Side-chain swaps in a minibinder against a DUF4188 protein

The surface covered by this binder, on the DUF4188 domain-containing protein from Duganella vulcania, is a tryptophan-bearing helix with neighbouring loops and strands. The 88-residue starting design lay across it with its first and fourth helices. All structures and effects described here were computed, not measured.

Target sequence: MIHRERLTATIDGDFVVFLIGMRLNQPWKVHKWWPVAAAMPRMISELQRQPELGLLHAEMWFSRTLIMVQYWRSMDQLLAYATSKQAAHLPAWKAFNQSVGTDGTVGIWHETFAVAAGAYESVYVNMPAFGLGRAGSLEAATGYKHSAANRLGRSPKV

Starting binder sequence: SEEFREALRDLLDIGVEAARRKGDDATRRALRRIRRLIKRNEPEKAIEVLAELREKRAGDPEILALLQLLIMYLEEGIEQYEEFVRDN

Each variant was compared with the parent sequence, meaning the best design up to that point. Every swap was in the binder, and swaps came in pairs, so their separate effects could only be inferred.

The first variant changed glutamate 3 to aspartate and leucine 69 to tyrosine. Glu3 had rested on target Trp28, and Leu69 on target Trp33, Trp34 and Phe62. Predicted affinity turned out about the same, and the parent sequence stayed. Asp3 kept its contact. Tyr69 traded Trp34 for target Leu24 and Ser63, hydrogen bonding to the latter's backbone, while binder Gln68 lost a backbone hydrogen bond to Phe62. These gains and losses may have cancelled.

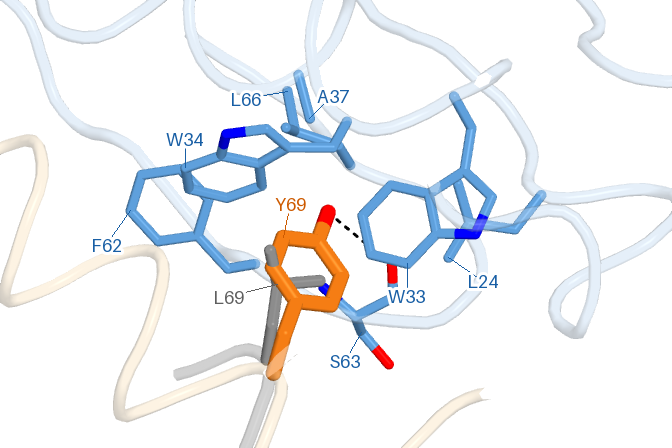
Leucine 69 to tyrosine near target Trp33, Trp34, Phe62 and Ser63, with the old side chain gray, the new one orange and the target's residues blue. These views use one predicted model apiece and draw its polar contacts as dashes; some don't hold up in repeat predictions, and the text doesn't count them.

The next changed glutamate 3 to serine, again beside target Trp28, and alanine 65 to methionine, where the alanine had touched target Pro41 and Phe62. The modelled association seemed to improve, and this became the parent sequence. Ser3 still met Trp28, while Met65 reached target Trp34, Ala37, Pro41 and Met60. A long, flexible, nonpolar side chain probably filled hydrophobic space that alanine had left empty.

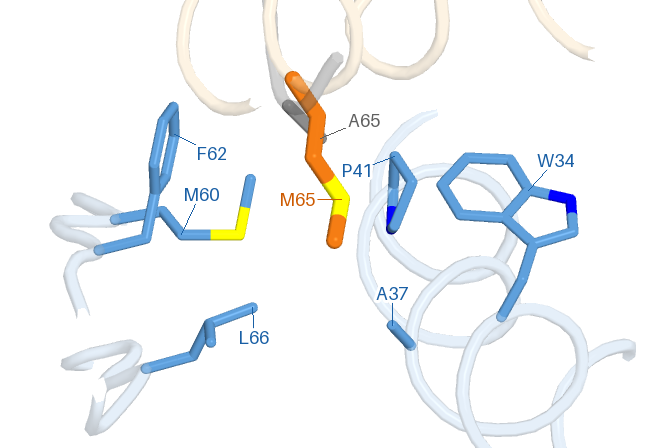
Alanine 65 to methionine among target Trp34, Ala37, Pro41, Met60 and Phe62.

Isoleucine 14 to tryptophan came with glutamate 62 to leucine. Both old residues had touched target Trp34, and Glu62 also met target Pro41 and formed a salt bridge with target Arg42. The predicted complex weakened greatly, and the pair was dropped. No reliable binding arrangement emerged, so there were no contacts to inspect. Leucine cannot form a salt bridge, and tryptophan may have crowded Trp34.

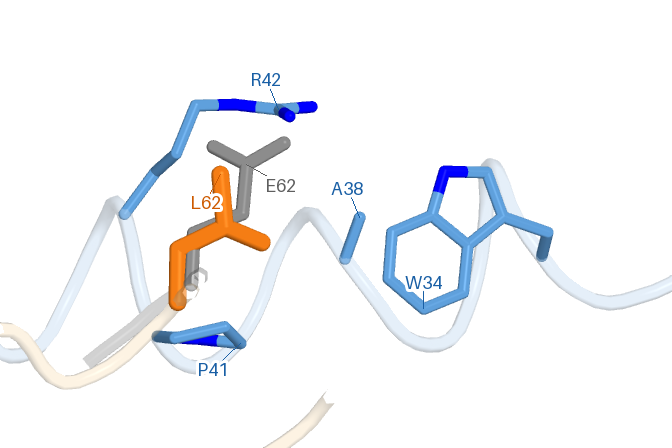
Glutamate 62 to leucine beside target Trp34, Pro41 and Arg42.

Another variant changed aspartate 10 to glutamine and isoleucine 14 to phenylalanine. Asp10 had lain against target Val30 and His31, and Ile14 against target Trp34. Relative to the parent sequence, this was predicted to be a poorer binder, and it was set aside. Gln10 hydrogen bonded to the His31 backbone and Phe14 touched all three residues, but binder Ser3 left target Trp28 and binder Met65 left target Met60. The larger side chains may have shifted the binder's seating.

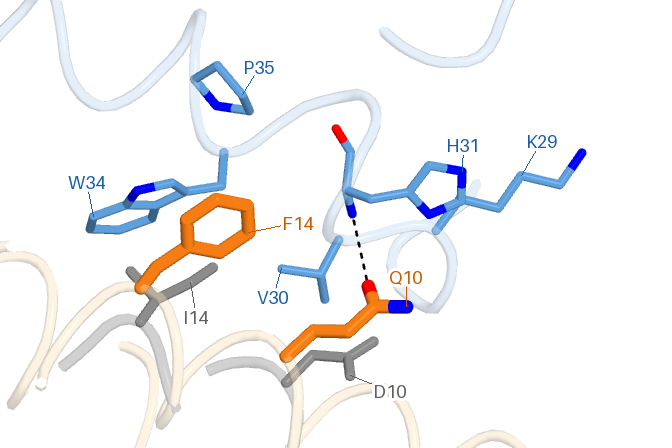
Aspartate 10 to glutamine and isoleucine 14 to phenylalanine near target Val30, His31 and Trp34.

Serine 3 to tryptophan and isoleucine 14 to arginine replaced residues touching target Trp28 and Trp34, respectively. The binder was computed to be likely looser than the parent sequence, which was retained. Both new residues kept those partners, but binder Asp10, Glu62 and Leu69 each lost a contact. As with the other replacements of Ile14, a compact nonpolar side chain may have fitted better than a larger one.

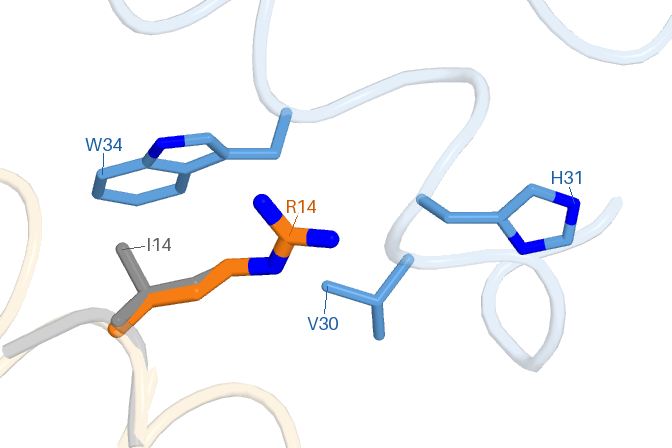
Isoleucine 14 to arginine beside target Val30, His31 and Trp34.

Aspartate 10 to glutamine was then paired with methionine 72 to phenylalanine. Asp10 had touched target Val30 and His31, and Met72 target Ser63. Predicted affinity turned out lower, and neither swap was kept. Phe72 added target Arg64, but Gln10 held only Val30, and the salt bridge from binder Glu62 to target Arg42 disappeared. Those losses plausibly outweighed the gain.

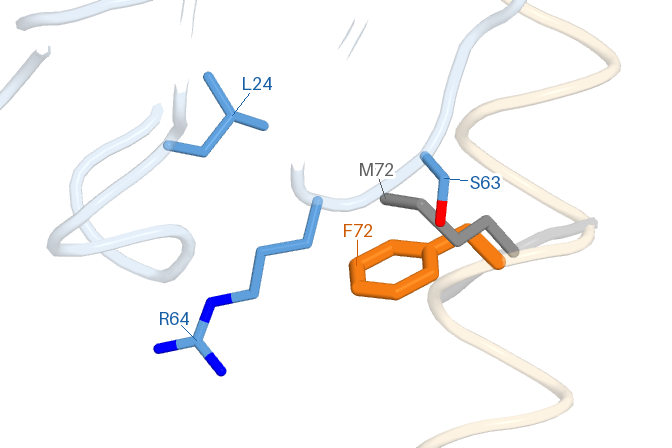
Methionine 72 to phenylalanine near target Leu24, Ser63 and Arg64.

The following variant changed leucine 11 to glutamine and leucine 66 to histidine. Leu11 had rested on target Val30 and Trp33, and Leu66 on target Trp34. The modelled association seemed to deteriorate sharply, and the parent sequence stood. The binder's placement was too uncertain to read contacts from. Putting two polar groups against this hydrophobic patch probably carried a cost in shedding water that nothing repaid.

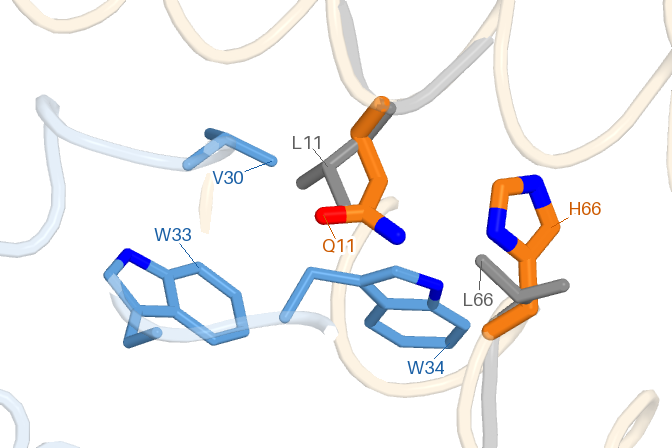
Leucine 11 to glutamine and leucine 66 to histidine by target Val30, Trp33 and Trp34.

Leucine 69 to methionine accompanied methionine 72 to phenylalanine. Leu69 had contacted target Trp33, Trp34 and Phe62, and Met72 target Ser63. The predicted complex held much as before, so the parent sequence was unchanged. Met69 touched only Trp33 and Phe72 only target Arg64, while binder Leu11 and Ile14 picked up contacts. Phe72 thus seemed tolerable, which pointed to Gln10 as the earlier liability, unless Met69 was compensating here.

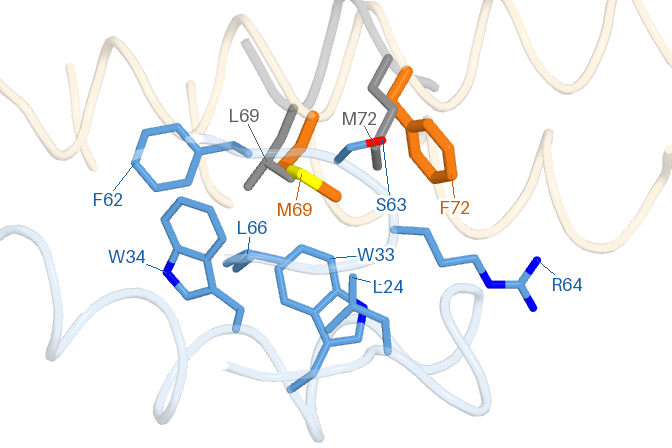
Leucine 69 to methionine and methionine 72 to phenylalanine near target Trp33, Phe62, Ser63 and Arg64.

Next came leucine 64 to alanine and glutamine 68 to methionine. Leu64 had no consistent partner on the target, while Gln68 lay on target Phe62. The result was predicted to be a poorer binder than the parent sequence and was discarded. Ala64 made no steady contact and Met68 stayed on Phe62, but binder Leu69 lost that ring and binder Glu62 lost its salt bridge. The fourth helix may have settled differently.

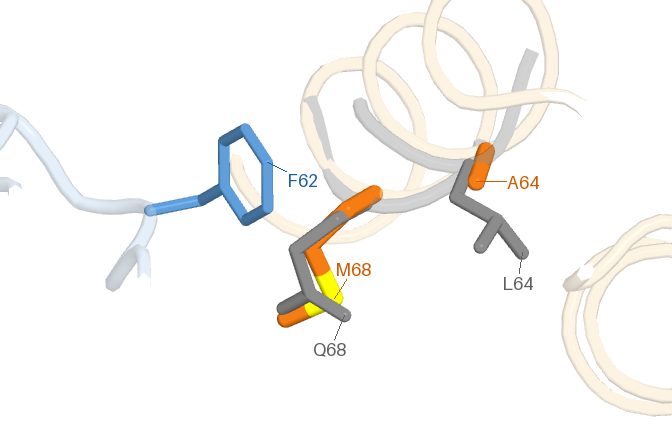
Glutamine 68 to methionine and leucine 64 to alanine beside target Phe62.

Aspartate 10 to serine and glutamine 68 to arginine altered residues that had touched target Val30 and His31, and target Phe62, respectively. The binder was computed to be likely far looser, and the parent sequence remained. Ser10 kept Val30 but lost His31, and Arg68 still lay on Phe62. These modest contact changes did not explain so large a drop.

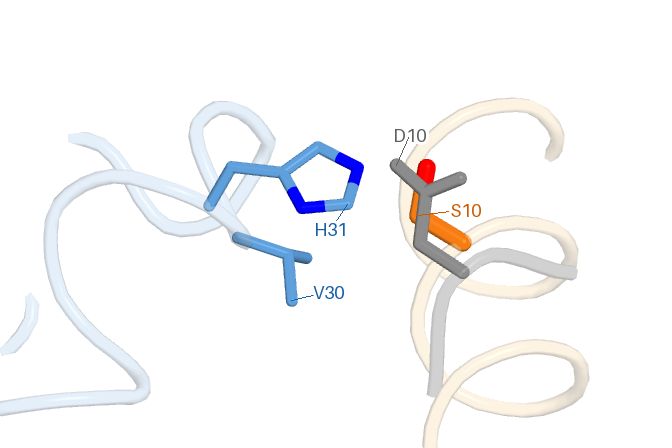
Aspartate 10 to serine next to target Val30 and His31.

A further variant changed phenylalanine 4 to methionine and alanine 18 to valine. Phe4 had only grazed target Pro27, and Ala18 had no steady target contact. Predicted affinity turned out higher, and both swaps were carried forward. Met4 settled against Pro27 and Val18 brushed target Trp34. Binder Leu11, Ile14 and Met65 gained target Trp34, His31 and Ala38, respectively, although Met65 left target Met60. Small adjustments at the rim may have seated the central residues better.

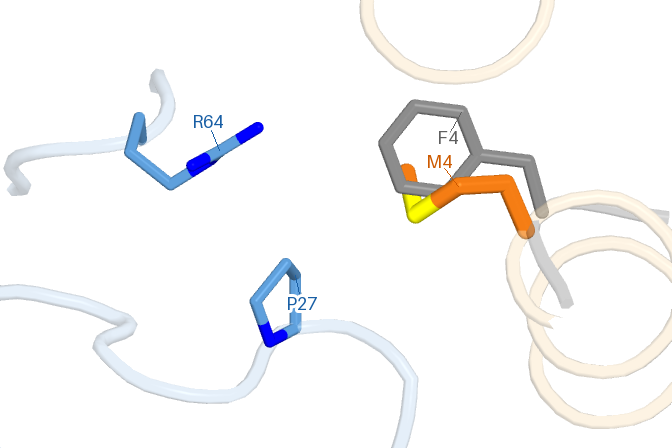
Phenylalanine 4 to methionine near target Pro27 and Arg64.

Leucine 11 to alanine was combined with glutamine 68 to methionine. Leu11 had been nestled against target Val30 and Trp34, and Gln68 against target Phe62. The modelled association seemed to deteriorate greatly, and the pair was rejected. Met68 kept Phe62, but Ala11 scarcely reached Val30. Binder Ile14 and Tyr73 gained Val30, while Tyr73 lost target Trp33. The neighbours appeared to rearrange around a hydrophobic gap without making up for it.

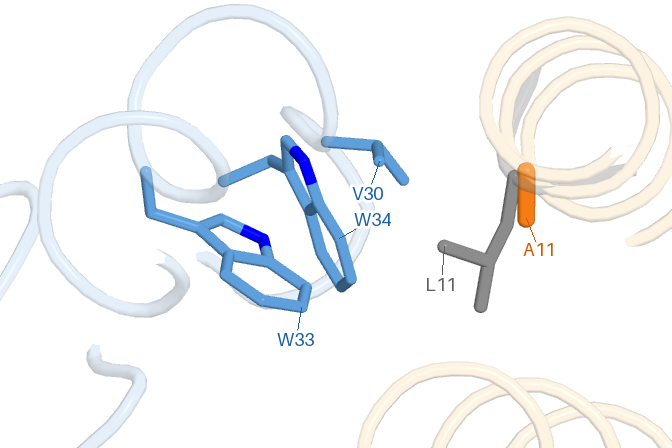
Leucine 11 to alanine facing target Val30, Trp33 and Trp34.

The next swaps were leucine 69 to phenylalanine and glutamate 76 to valine. Leu69 had touched target Trp33, Phe62 and Ser63, and Glu76 had formed a salt bridge with target Arg64. The predicted complex weakened, and neither swap was kept. Phe69 exchanged Ser63 for target Leu24, Val76 made no lasting contact, and binder Met72 also lost Arg64. Leaving that arginine without its partners was a plausible cause.

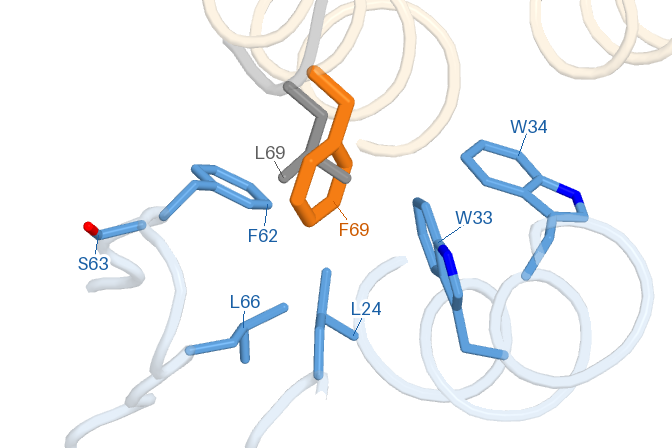
Leucine 69 to phenylalanine among target Leu24, Trp33, Phe62 and Ser63.

Aspartate 10 to glutamate came with tyrosine 73 to arginine. Asp10 had met target Val30 and His31, while Tyr73 lay on target Pro27 and Trp33 and hydrogen bonded to the Pro27 backbone. This was predicted to be a much poorer binder than the parent sequence, which stayed. Glu10 kept both partners and added a hydrogen bond to the His31 backbone, but Arg73 hardly reached Pro27. Losing the tyrosine's ring and hydroxyl together was the likelier cause.

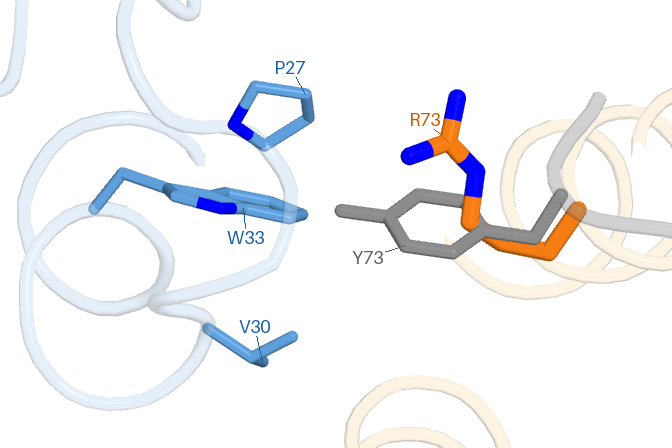
Tyrosine 73 to arginine near target Pro27, Val30 and Trp33.

Another variant changed arginine 21 to glutamate and glutamine 68 to serine. Arg21 had sat close to the similarly charged target Arg42, and Gln68 on target Phe62. The binder was computed to be likely tighter, and it became the parent sequence. Glu21 made no steady contact, Ser68 still touched Phe62, and binder Met65 gained target Leu66. Relief of charge repulsion, more room around Phe62, or both could account for the gain.

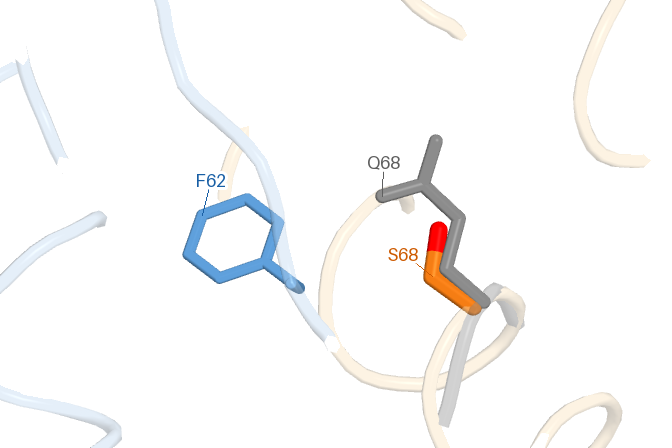
Glutamine 68 to serine beside target Phe62.

Leucine 11 to alanine and leucine 69 to alanine shortened two side chains, the first from against target Val30 and Trp34, the second from against target Trp33, Phe62 and Ser63. Predicted affinity turned out lower, and the variant was dropped. Ala11 only skimmed Val30, Ala69 kept only Phe62, and binder Pro61, Leu64 and Met65 each lost a contact. Methyl groups were probably too small to cover the tryptophans.

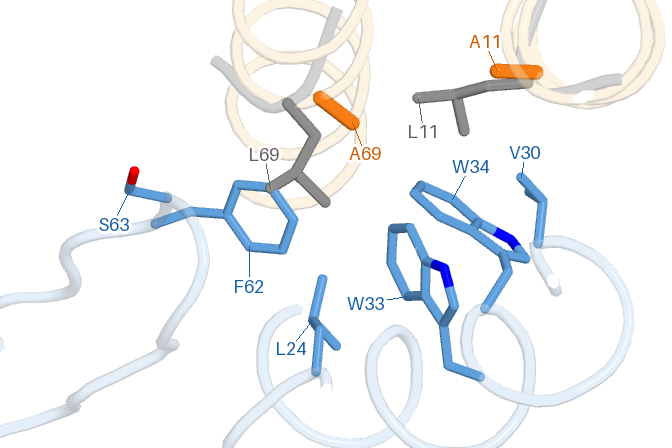
Leucine 69 to alanine and leucine 11 to alanine near target Val30, Trp33, Trp34 and Phe62.

Glutamate 62 to serine was paired with leucine 69 to phenylalanine. Glu62 had lain along target Trp34, Pro41 and Arg42, forming a salt bridge with the arginine, and Leu69 had touched target Trp33, Phe62 and Ser63. The modelled association seemed to deteriorate, and the parent sequence stood. Ser62 just brushed Pro41, while Phe69 traded Ser63 for target Leu24 and Leu66. Both Phe69 variants also removed a salt bridge, so the ring itself may not have been at fault.

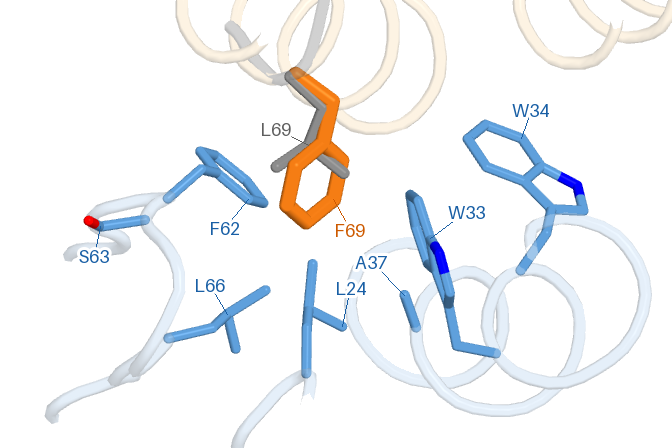
Leucine 69 to phenylalanine among target Leu24, Trp33, Phe62 and Leu66.

Serine 68 to glutamate and methionine 72 to alanine replaced residues touching target Phe62, and target Ser63 and Arg64, respectively. The predicted complex weakened, and the swaps were not kept. Glu68 stayed on Phe62, but binder Leu64 and Leu69 both lost it, and Ala72 scarcely met Ser63. The longer, charged residue may have displaced its neighbours, while alanine left the target's loop uncovered.

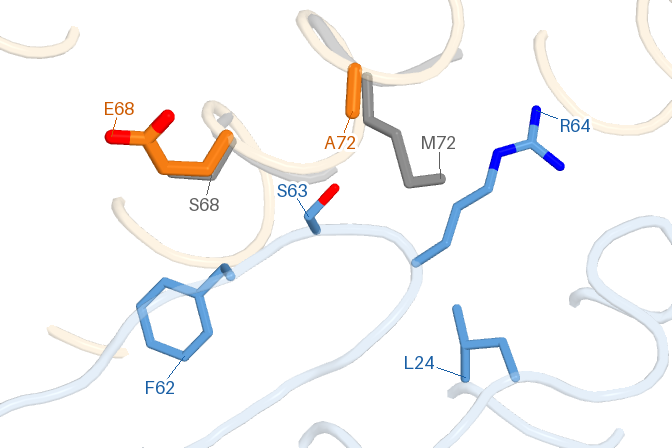
Methionine 72 to alanine and serine 68 to glutamate near target Phe62, Ser63 and Arg64.

The best design overall carried glutamate 3 to serine, phenylalanine 4 to methionine, alanine 18 to valine, arginine 21 to glutamate, alanine 65 to methionine and glutamine 68 to serine. It was predicted to bind far better than the starting design, with a confidently modelled interface.

Final binder sequence: SESMREALRDLLDIGVEVAREKGDDATRRALRRIRRLIKRNEPEKAIEVLAELREKRAGDPEILMLLSLLIMYLEEGIEQYEEFVRDN

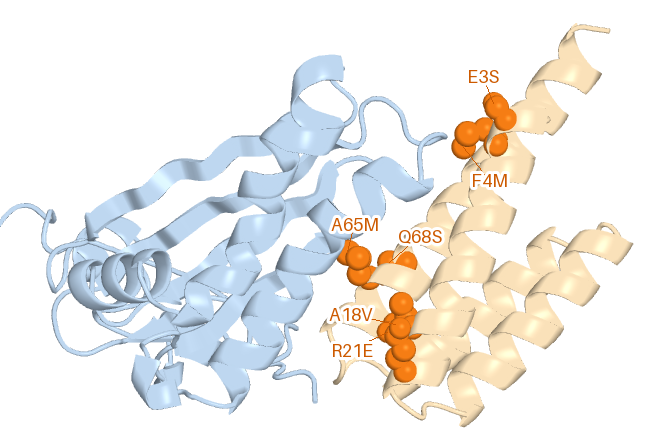
The whole final complex, with the target pale blue, the binder pale orange and the side chains that differ from the start as orange spheres.

On this target, the predictions favored nonpolar cover over Val30, Trp33, Trp34, Pro41 and Phe62. The binder supplied it with Leu11, Ile14, Leu66 and Leu69, and with a long methionine at position 65. Position 69 appeared to accept methionine or tyrosine as well. Binder Tyr73 offered both a ring and hydrogen bonding to target Pro27 and Trp33, and binder position 72 seemed to need a sizeable side chain against target Ser63 and Arg64.

Around that core, the predictions favored binder Glu62 and Glu76 opposite target Arg42 and Arg64, aspartate at binder position 10, and, less certainly, a small residue at 68 and no positive charge at 21. They disfavored shrinking the core leucines or making them polar, enlarging Ile14, replacing Tyr73 with arginine, and giving up either salt bridge. Since no swap was tested alone, each of these preferences remained an inference from pairs.